The target is a putative signal transducing protein from Gillisia.

Target sequence: MNFITVFSTPNSFQIAIIRNLFDMEGIAYRIFDDVMNSAAGIAGLGNHGVRVQVSEDDYIKARYIIDKAEF

Starting minibinder sequence: DSPRYAFIALESPKGRAVALLRRRDAARLRAEELRRLLLERAKEILREELGEDPEDAKPVEFGPVRSPKEAVRRAERAVEELQ

Backbone model:
């Protein structure tokens, strides 16, 4: 099972809403906060924020949900 | 056109979260029960983001909303008004 990025945002409220929406639909997801994990690392990436990943099988459904949220 | 969701926004020194619920999924709940359910959900989300219990978290906004976008906008505005 491969997880791929479906959305990325620096906005913590958007991340929280995505958690709620994916939970409602039973979509498994992973959340990666690249800024928190890269103290040594990636100068100039400070506002890429947090990545949300879903399985390849759920990608189309997850993308539709994000598009309907109208962020 | 009735709001289809209810939400709560939560603020703490270490982070913030919002929880959302479809109102039809909670149609039999009174407002105080709905608020408590949303608050517990928001604390759960914040705990997962922090990796620890959100001890000083407080609700800053609660109510009906039409959309996930509106919930984000209202949560952002409520936090800004604390300043």
């Amino acid at each position: 099972m491969n997880f791929i990025t479906v959305f990325s945002t620096p906005n913590s409220f958007q991340i929280a809403i995505i958690r709620n929406l994916f939970d409602m639909e039973g979509i498994a997801y992973r959340i990666f906060d690249d800024v928190m994990n890269s103290a040594a690392g990636i100068a100039g990436l400070g506002n890429h924020g947090v990545r949300v990943q879903v399985s390849e099988d759920d990608y189309i459904k997850a993308r539709y949900i994000i598009d309907k949220a109208e962020f | 056109d009735s709001p289809r969701y209810a939400f709560i926004a939560l603020e703490s020194p270490k982070g913030r979260a919002v929880a959302l619920l479809r109102r039809r999924d909670a149609a039999r709940l009174r407002a105080e029960e709905l608020r408590r359910l949303l608050l517990e959900r928001a604390k759960e989300i914040l705990r997962e983001e922090l990796g620890e219990d959100p001890e000083d978290a407080k609700p800053v906004e609660f109510g009906p909303v039409r959309s996930p976008k509106e919930a984000v906008r209202r949560a952002e505005r409520a936090v800004e008004e604390l300043q």

Every structure and every effect on binding described here comes from computational prediction, not from measurement.

## Variant 1: A17S

Binder Ala17, on the second strand, only grazes target Phe13 and Ala16. With serine in its place, the design is predicted to bind better, and it becomes the template, the best design so far and the basis for further swaps. Ser17 still brushes target Phe13, while binder Val18 loses its packing against target Ala16. These contacts do not explain the gain.

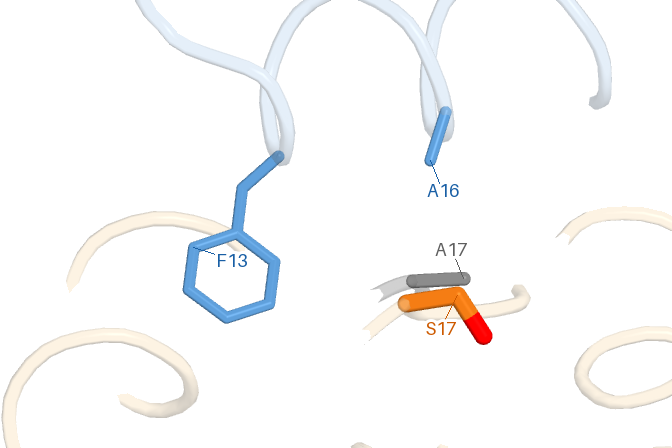
The A17S swap, with the old side chain in gray, the new one in orange, and target Phe13 and Ala16 in blue. These views use one predicted model apiece and draw its polar contacts as dashes; the text follows the consensus of the predictions, so the two can differ.

## Variant 2: V18A

Next along the strand, binder Val18 rests against target Phe13 and Ile17, and its backbone hydrogen-bonds to target Asn20. Trimming it to alanine is predicted to weaken binding greatly, so the template keeps valine. The variant cannot be placed reliably on the target. With its present neighbors, the strand may depend on valine's nonpolar bulk to seat itself.

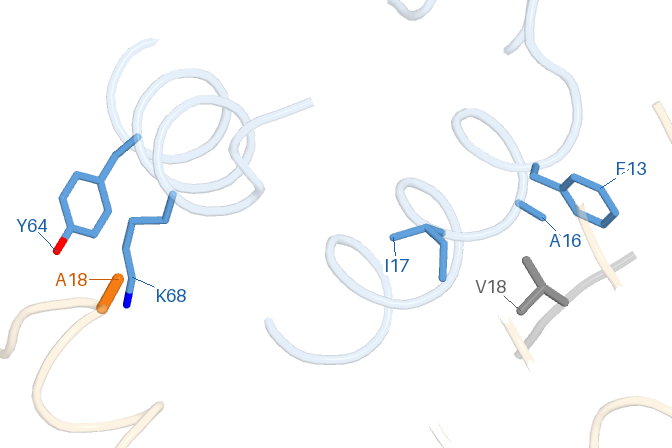
V18A laid onto the template's pose, with target residues including Phe13, Ala16 and Ile17.

## Variant 3: L20S

This swap puts a small polar serine at binder Leu20, a strand residue that lies against target Ile17 and Asn20 and makes a backbone hydrogen bond to the latter. The variant underperforms in silico and is dropped.

Ser20 hardly reaches either residue, and the hydrogen bond is gone. Contacts also shift along the binder's strand: Arg16 and Val18 lose their packing, Ser17 and Ala19 settle on target Phe13, and Ser17 gains a backbone hydrogen bond to target Ser12. Leucine probably helps anchor the strand in position.

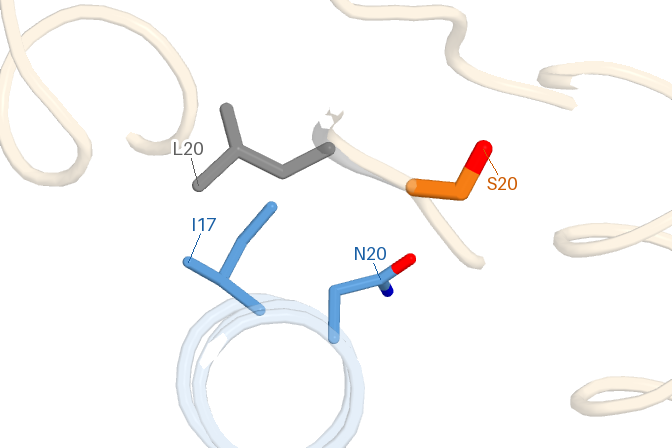
L20S beside target Ile17 and Asn20, with the old binder laid onto the new pose.

## Variant 4: V72Q

On the binder's second helix, Val72 nestles among target Phe13, Gln14 and Phe71. Glutamine here leaves predicted binding about the same, and the template stands. Gln72 contacts and hydrogen-bonds to target Gln14 but gives up the aromatic rings. Elsewhere, binder Tyr5 meets target Met24, and binder Val18 regains target Ala16. The new contacts may roughly offset the lost nonpolar packing.

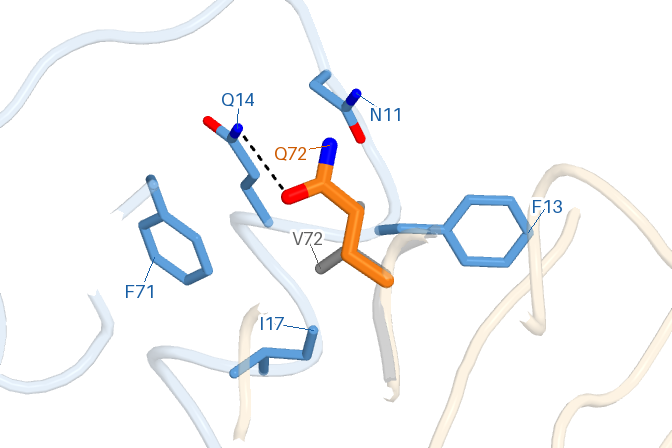
V72Q with target Asn11, Phe13, Gln14, Ile17 and Phe71.

## Variant 5: L20Y

Binder Leu20, the strand residue against target Ile17 and Asn20, now becomes tyrosine. The swap is predicted to destabilize the complex severely and is not kept. Tyr20 retains those contacts and the backbone hydrogen bond, and also reaches target Leu21 and Met24. However, binder Ile45 comes away from target Ala16 and Arg19. The large ring may prop the interface open, gaining local contact at the expense of the binder's first helix.

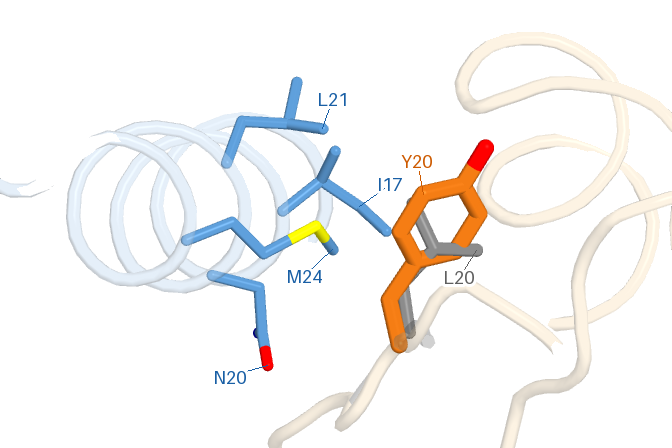
L20Y with target Ile17, Asn20, Leu21 and Met24.

## Variant 6: R16I+E49P

Isoleucine replaces binder Arg16, which leans on target Phe13 from the second strand. Proline replaces binder Glu49, which skims target Ser12, Ile15, Ala16 and Arg19 from the first helix. Together they are predicted to impair binding, and neither is carried forward.

Ile16 still meets target Phe13, whereas Pro49 has no lasting contact. Binder Glu48 loses its salt bridge to target Arg19, although binder Val18 and Pro68 pick up target Ala16 and Phe71, respectively. Proline could be distorting the helix next to that salt bridge, but this variant does not separate the swaps.

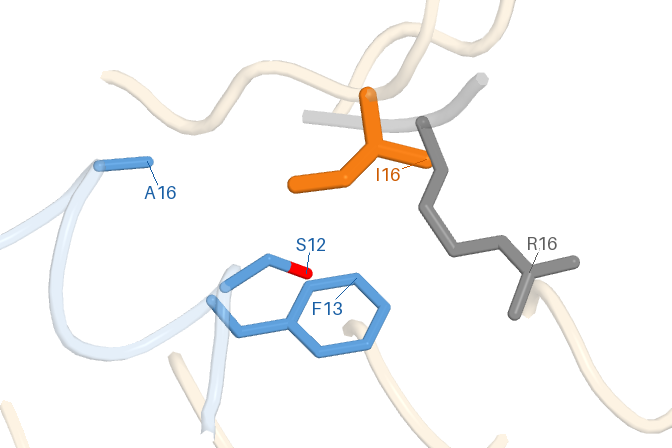
The R16I swap with target Ser12, Phe13 and Ala16.

## Variant 7: A19G+L21I

These swaps flank Leu20 on the binder's strand, where Ala19 has only faint contact with target Asn20, and Leu21 with target Met24. The pair is predicted to strengthen binding, and both join A17S in the template.

The new residues remain just as peripheral, but binder Leu20 now also presses against target Leu21. Flexible glycine and strand-favoring isoleucine may adjust the backbone so that the leucine between them fits more closely. Neither swap can be credited alone.

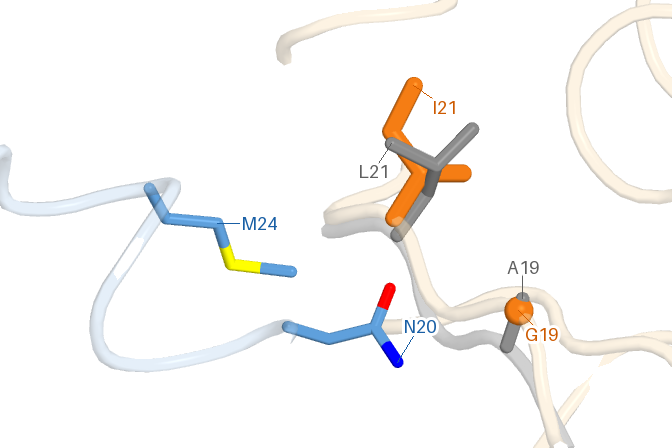
A19G+L21I with target Asn20 and Met24.

## Variant 8: L37R

Binder Leu37 sits on the first helix without any persistent target contact. Arginine makes little difference to predicted binding and is not adopted. It too stays clear of the target, which may be why the added charge is tolerated. A hydrogen bond appears between the backbones of binder Lys69 and target Ala69, with no evident benefit.

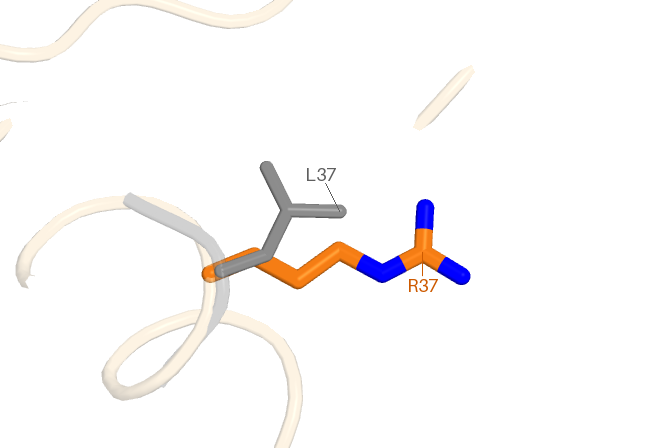
L37R, with no target residue near enough to be drawn.

## Variant 9: E49M

In the current template, binder Glu49 on the first helix forms a salt bridge with target Arg19. The methionine variant is predicted to bind about equally well, so glutamate stays. Met49 lies along target Arg19, and the backbone bond between binder Lys69 and target Ala69 appears again. Packing may substitute for the charge pair, particularly as binder Glu48 still offers the arginine an acidic partner.

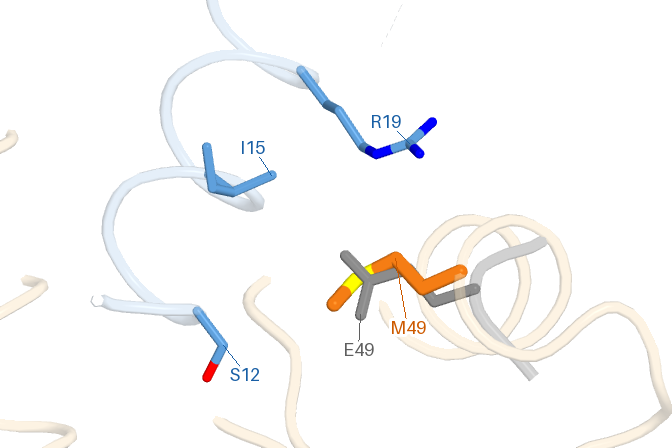
E49M with target Ser12, Ile15 and Arg19.

## Variant 10: P13K

Lysine replaces binder Pro13, a loop residue that makes no consistent contact with the target. Computed binding is essentially unchanged, and the swap is set aside. Lys13 finds no partner either, suggesting that neither proline's rigidity nor lysine's charge matters much here.

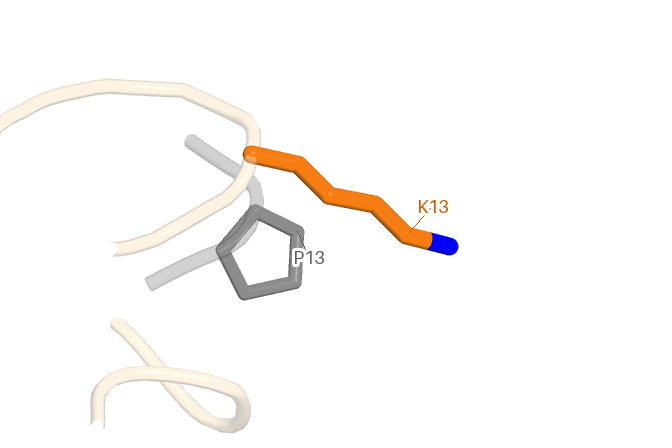
P13K, with no target residue within drawing distance.

## Variant 11: S17V

Binder Ser17, in light contact with target Phe13 and Ala16 from the strand, is swapped for valine. This variant is predicted to bind far worse, and serine remains. Val17 touches the same residues just as lightly, while binder Ile45 loses target Ala16. That modest change hardly explains so large an effect. One possibility is that a branched side chain crowds a space that accommodates alanine or serine.

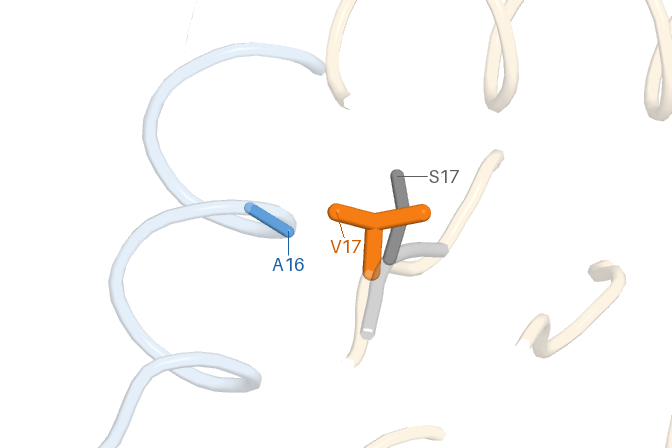
S17V beside target Ala16.

## Variant 12: R41T

From the first helix, binder Arg41 reaches target Asp23 to form a salt bridge. A threonine here is predicted to weaken binding, so the template retains arginine. Thr41 only grazes target Asn20. Being short and uncharged, it cannot replace the pairing with the aspartate, which is the likely reason for the decline.

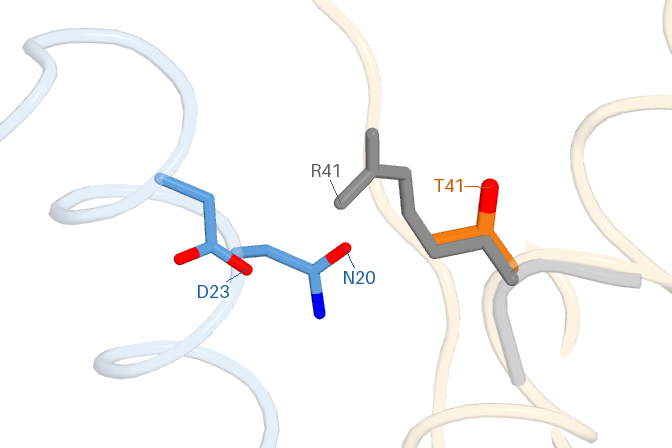
R41T with target Asn20 and Asp23.

## Variant 13: A75S

Binder Ala75, on the second helix, sits against the ring of target Phe13. Serine neither outperforms nor underperforms it appreciably in silico, and the template is unchanged. Ser75 keeps the same contact, so a small side chain seems to serve with or without a hydroxyl.

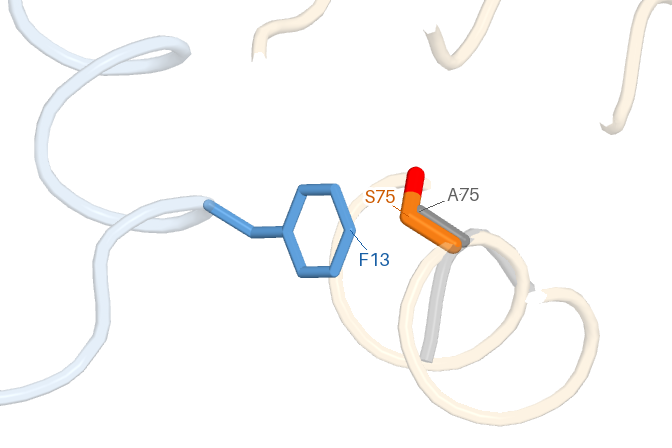
A75S beside target Phe13.

## Variant 14: V18A

The swap from variant 2 recurs, on a template that now includes A19G+L21I. Binder Val18 still contacts target Phe13 and Ile17, with its backbone bonded to target Asn20. This time alanine is predicted to improve binding, and it enters the template.

Ala18 keeps target Ile17 and the hydrogen bond but releases target Phe13, which now meets binder Ala9 on the first strand. The backbones of binder Lys69 and target Ala69 form a hydrogen bond, while binder Ile45 loses target Ala16. Only A19G+L21I distinguishes this design from variant 2, so the reversal traces to that pair. Perhaps the altered strand can settle into the room left by the smaller side chain.

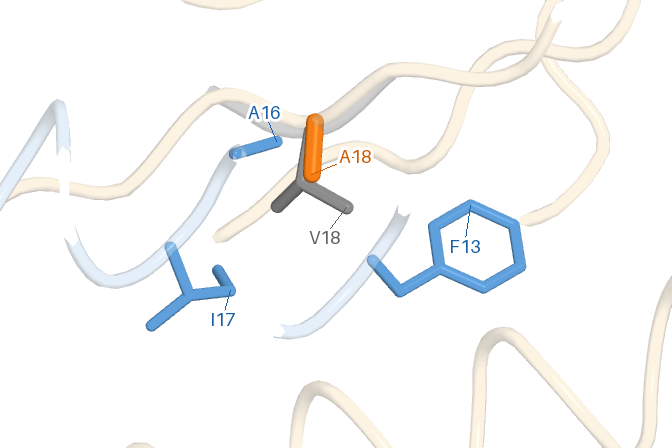
V18A with target Phe13, Ala16 and Ile17.

## Variant 15: I45P

Binder Ile45, on the first helix, rests on target Arg19. Proline at this position is predicted to destabilize the complex greatly and is discarded. No dependable bound arrangement emerges, so there are no new contacts to read. Proline lacks the backbone amide hydrogen that a helix uses, and it probably disrupts the segment carrying binder Arg41 and Glu48.

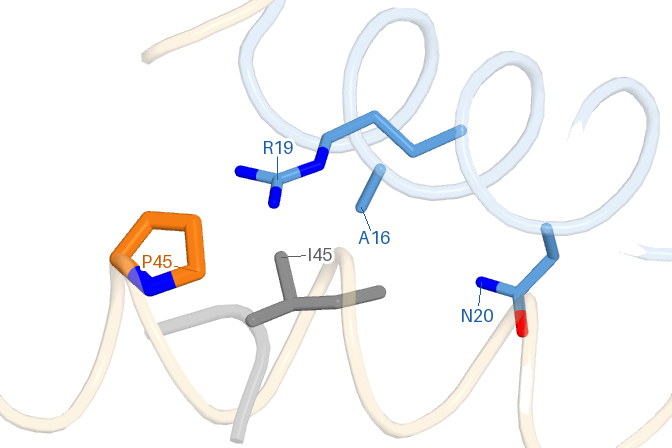
I45P laid onto the template's pose, with target Ala16, Arg19 and Asn20.

## Variant 16: E80R

This swap reverses the charge at binder Glu80, a second-helix residue with no sustained target contact. Predicted binding holds about level, and glutamate stays. Arg80 does not engage the target either, so the position appears to lie outside the interface.

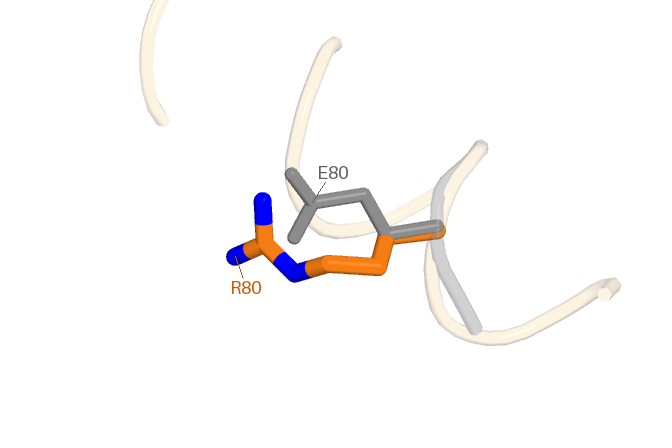
E80R, with no target residue close enough to show.

## Variant 17: R16V

Binder Arg16, lying against target Phe13 from the strand, becomes valine. The variant performs much like the template in silico and is not taken up. Val16 contacts target Ser12 as well as Phe13, and binder Glu48 adds packing against target Arg19. The position seems to supply nonpolar surface more than charge, which also makes proline the likelier cause of the decline in variant 6.

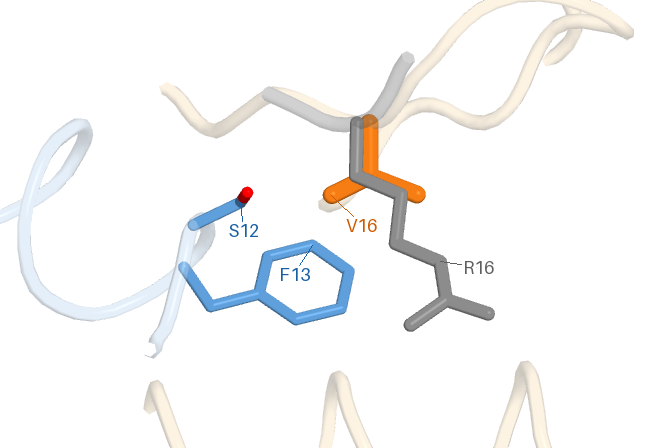
R16V with target Ser12 and Phe13.

## Variant 18: A18P

Binder Ala18 touches target Ile17 and hydrogen-bonds through the strand's backbone to target Asn20. Swapping it for proline is predicted to impair binding severely, so alanine stays. The variant's placement on the target is too uncertain to assign contacts. Proline removes the amide hydrogen and restricts the backbone, which could both break the hydrogen bond and bend the strand.

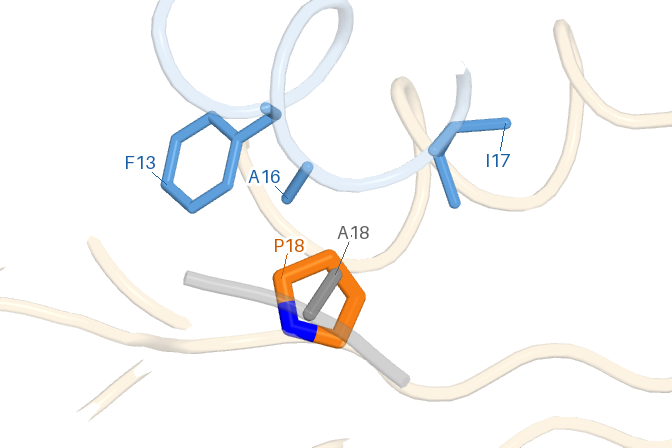
A18P with target Phe13, Ala16 and Ile17.

## The final design

The best design overall is variant 14, which carries A17S+V18A+A19G+L21I and is predicted to bind far better than the starting minibinder. Its interface is modelled with confidence.

Final sequence: DSPRYAFIALESPKGRSAGLIRRRDAARLRAEELRRLLLERAKEILREELGEDPEDAKPVEFGPVRSPKEAVRRAERAVEELQ

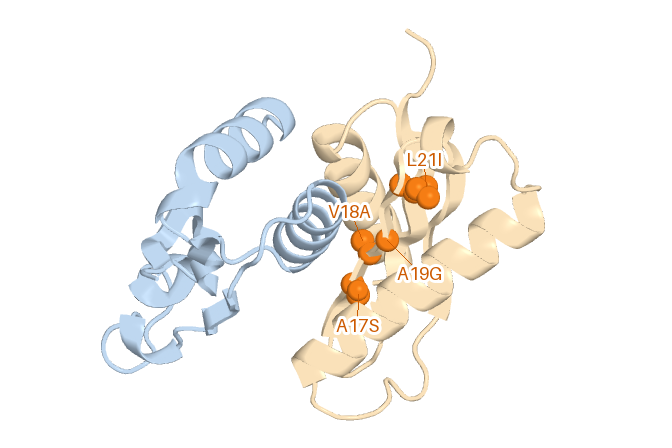
The whole final complex, with the target in pale blue, the binder in pale orange, and the side chains that differ from the start as orange spheres.

## What the predictions favor

The predictions favor a binder that covers the target's nonpolar surface at Phe13, Ile17, Leu21 and Met24, while the backbone at binder positions 18 and 20 hydrogen-bonds to target Asn20. On the binder's strand, position 20 suits a medium-sized aliphatic side chain, with leucine preferred to both serine and tyrosine. Position 17 favors a small serine, and position 16 accepts arginine or valine. Position 18 favors alanine when Gly19 and Ile21 are present, but valine with the original neighbors, so these residues are best judged together.

The binder's second helix completes the cover. Val72, Ala75, Glu76 and Val79 surround target Phe13, and binder Pro68 meets target Leu21, Ala69 and Phe71. The polar swaps at binder positions 72 and 75 are tolerated without predicted gain.

The target's charges are met by opposite ones: binder Arg41 pairs with target Asp23, binder Glu48 with target Arg19, and binder Arg22 with target Glu25. Of these, only position 41 is tested directly, and it favors the long, positive side chain.

The predictions argue against proline at binder positions 18 and 45, and possibly 49, and against valine at 17 or an aromatic ring as large as tyrosine's at 20. Adding positive charge away from the interface, at binder positions 13, 37 or 80, brings no predicted benefit.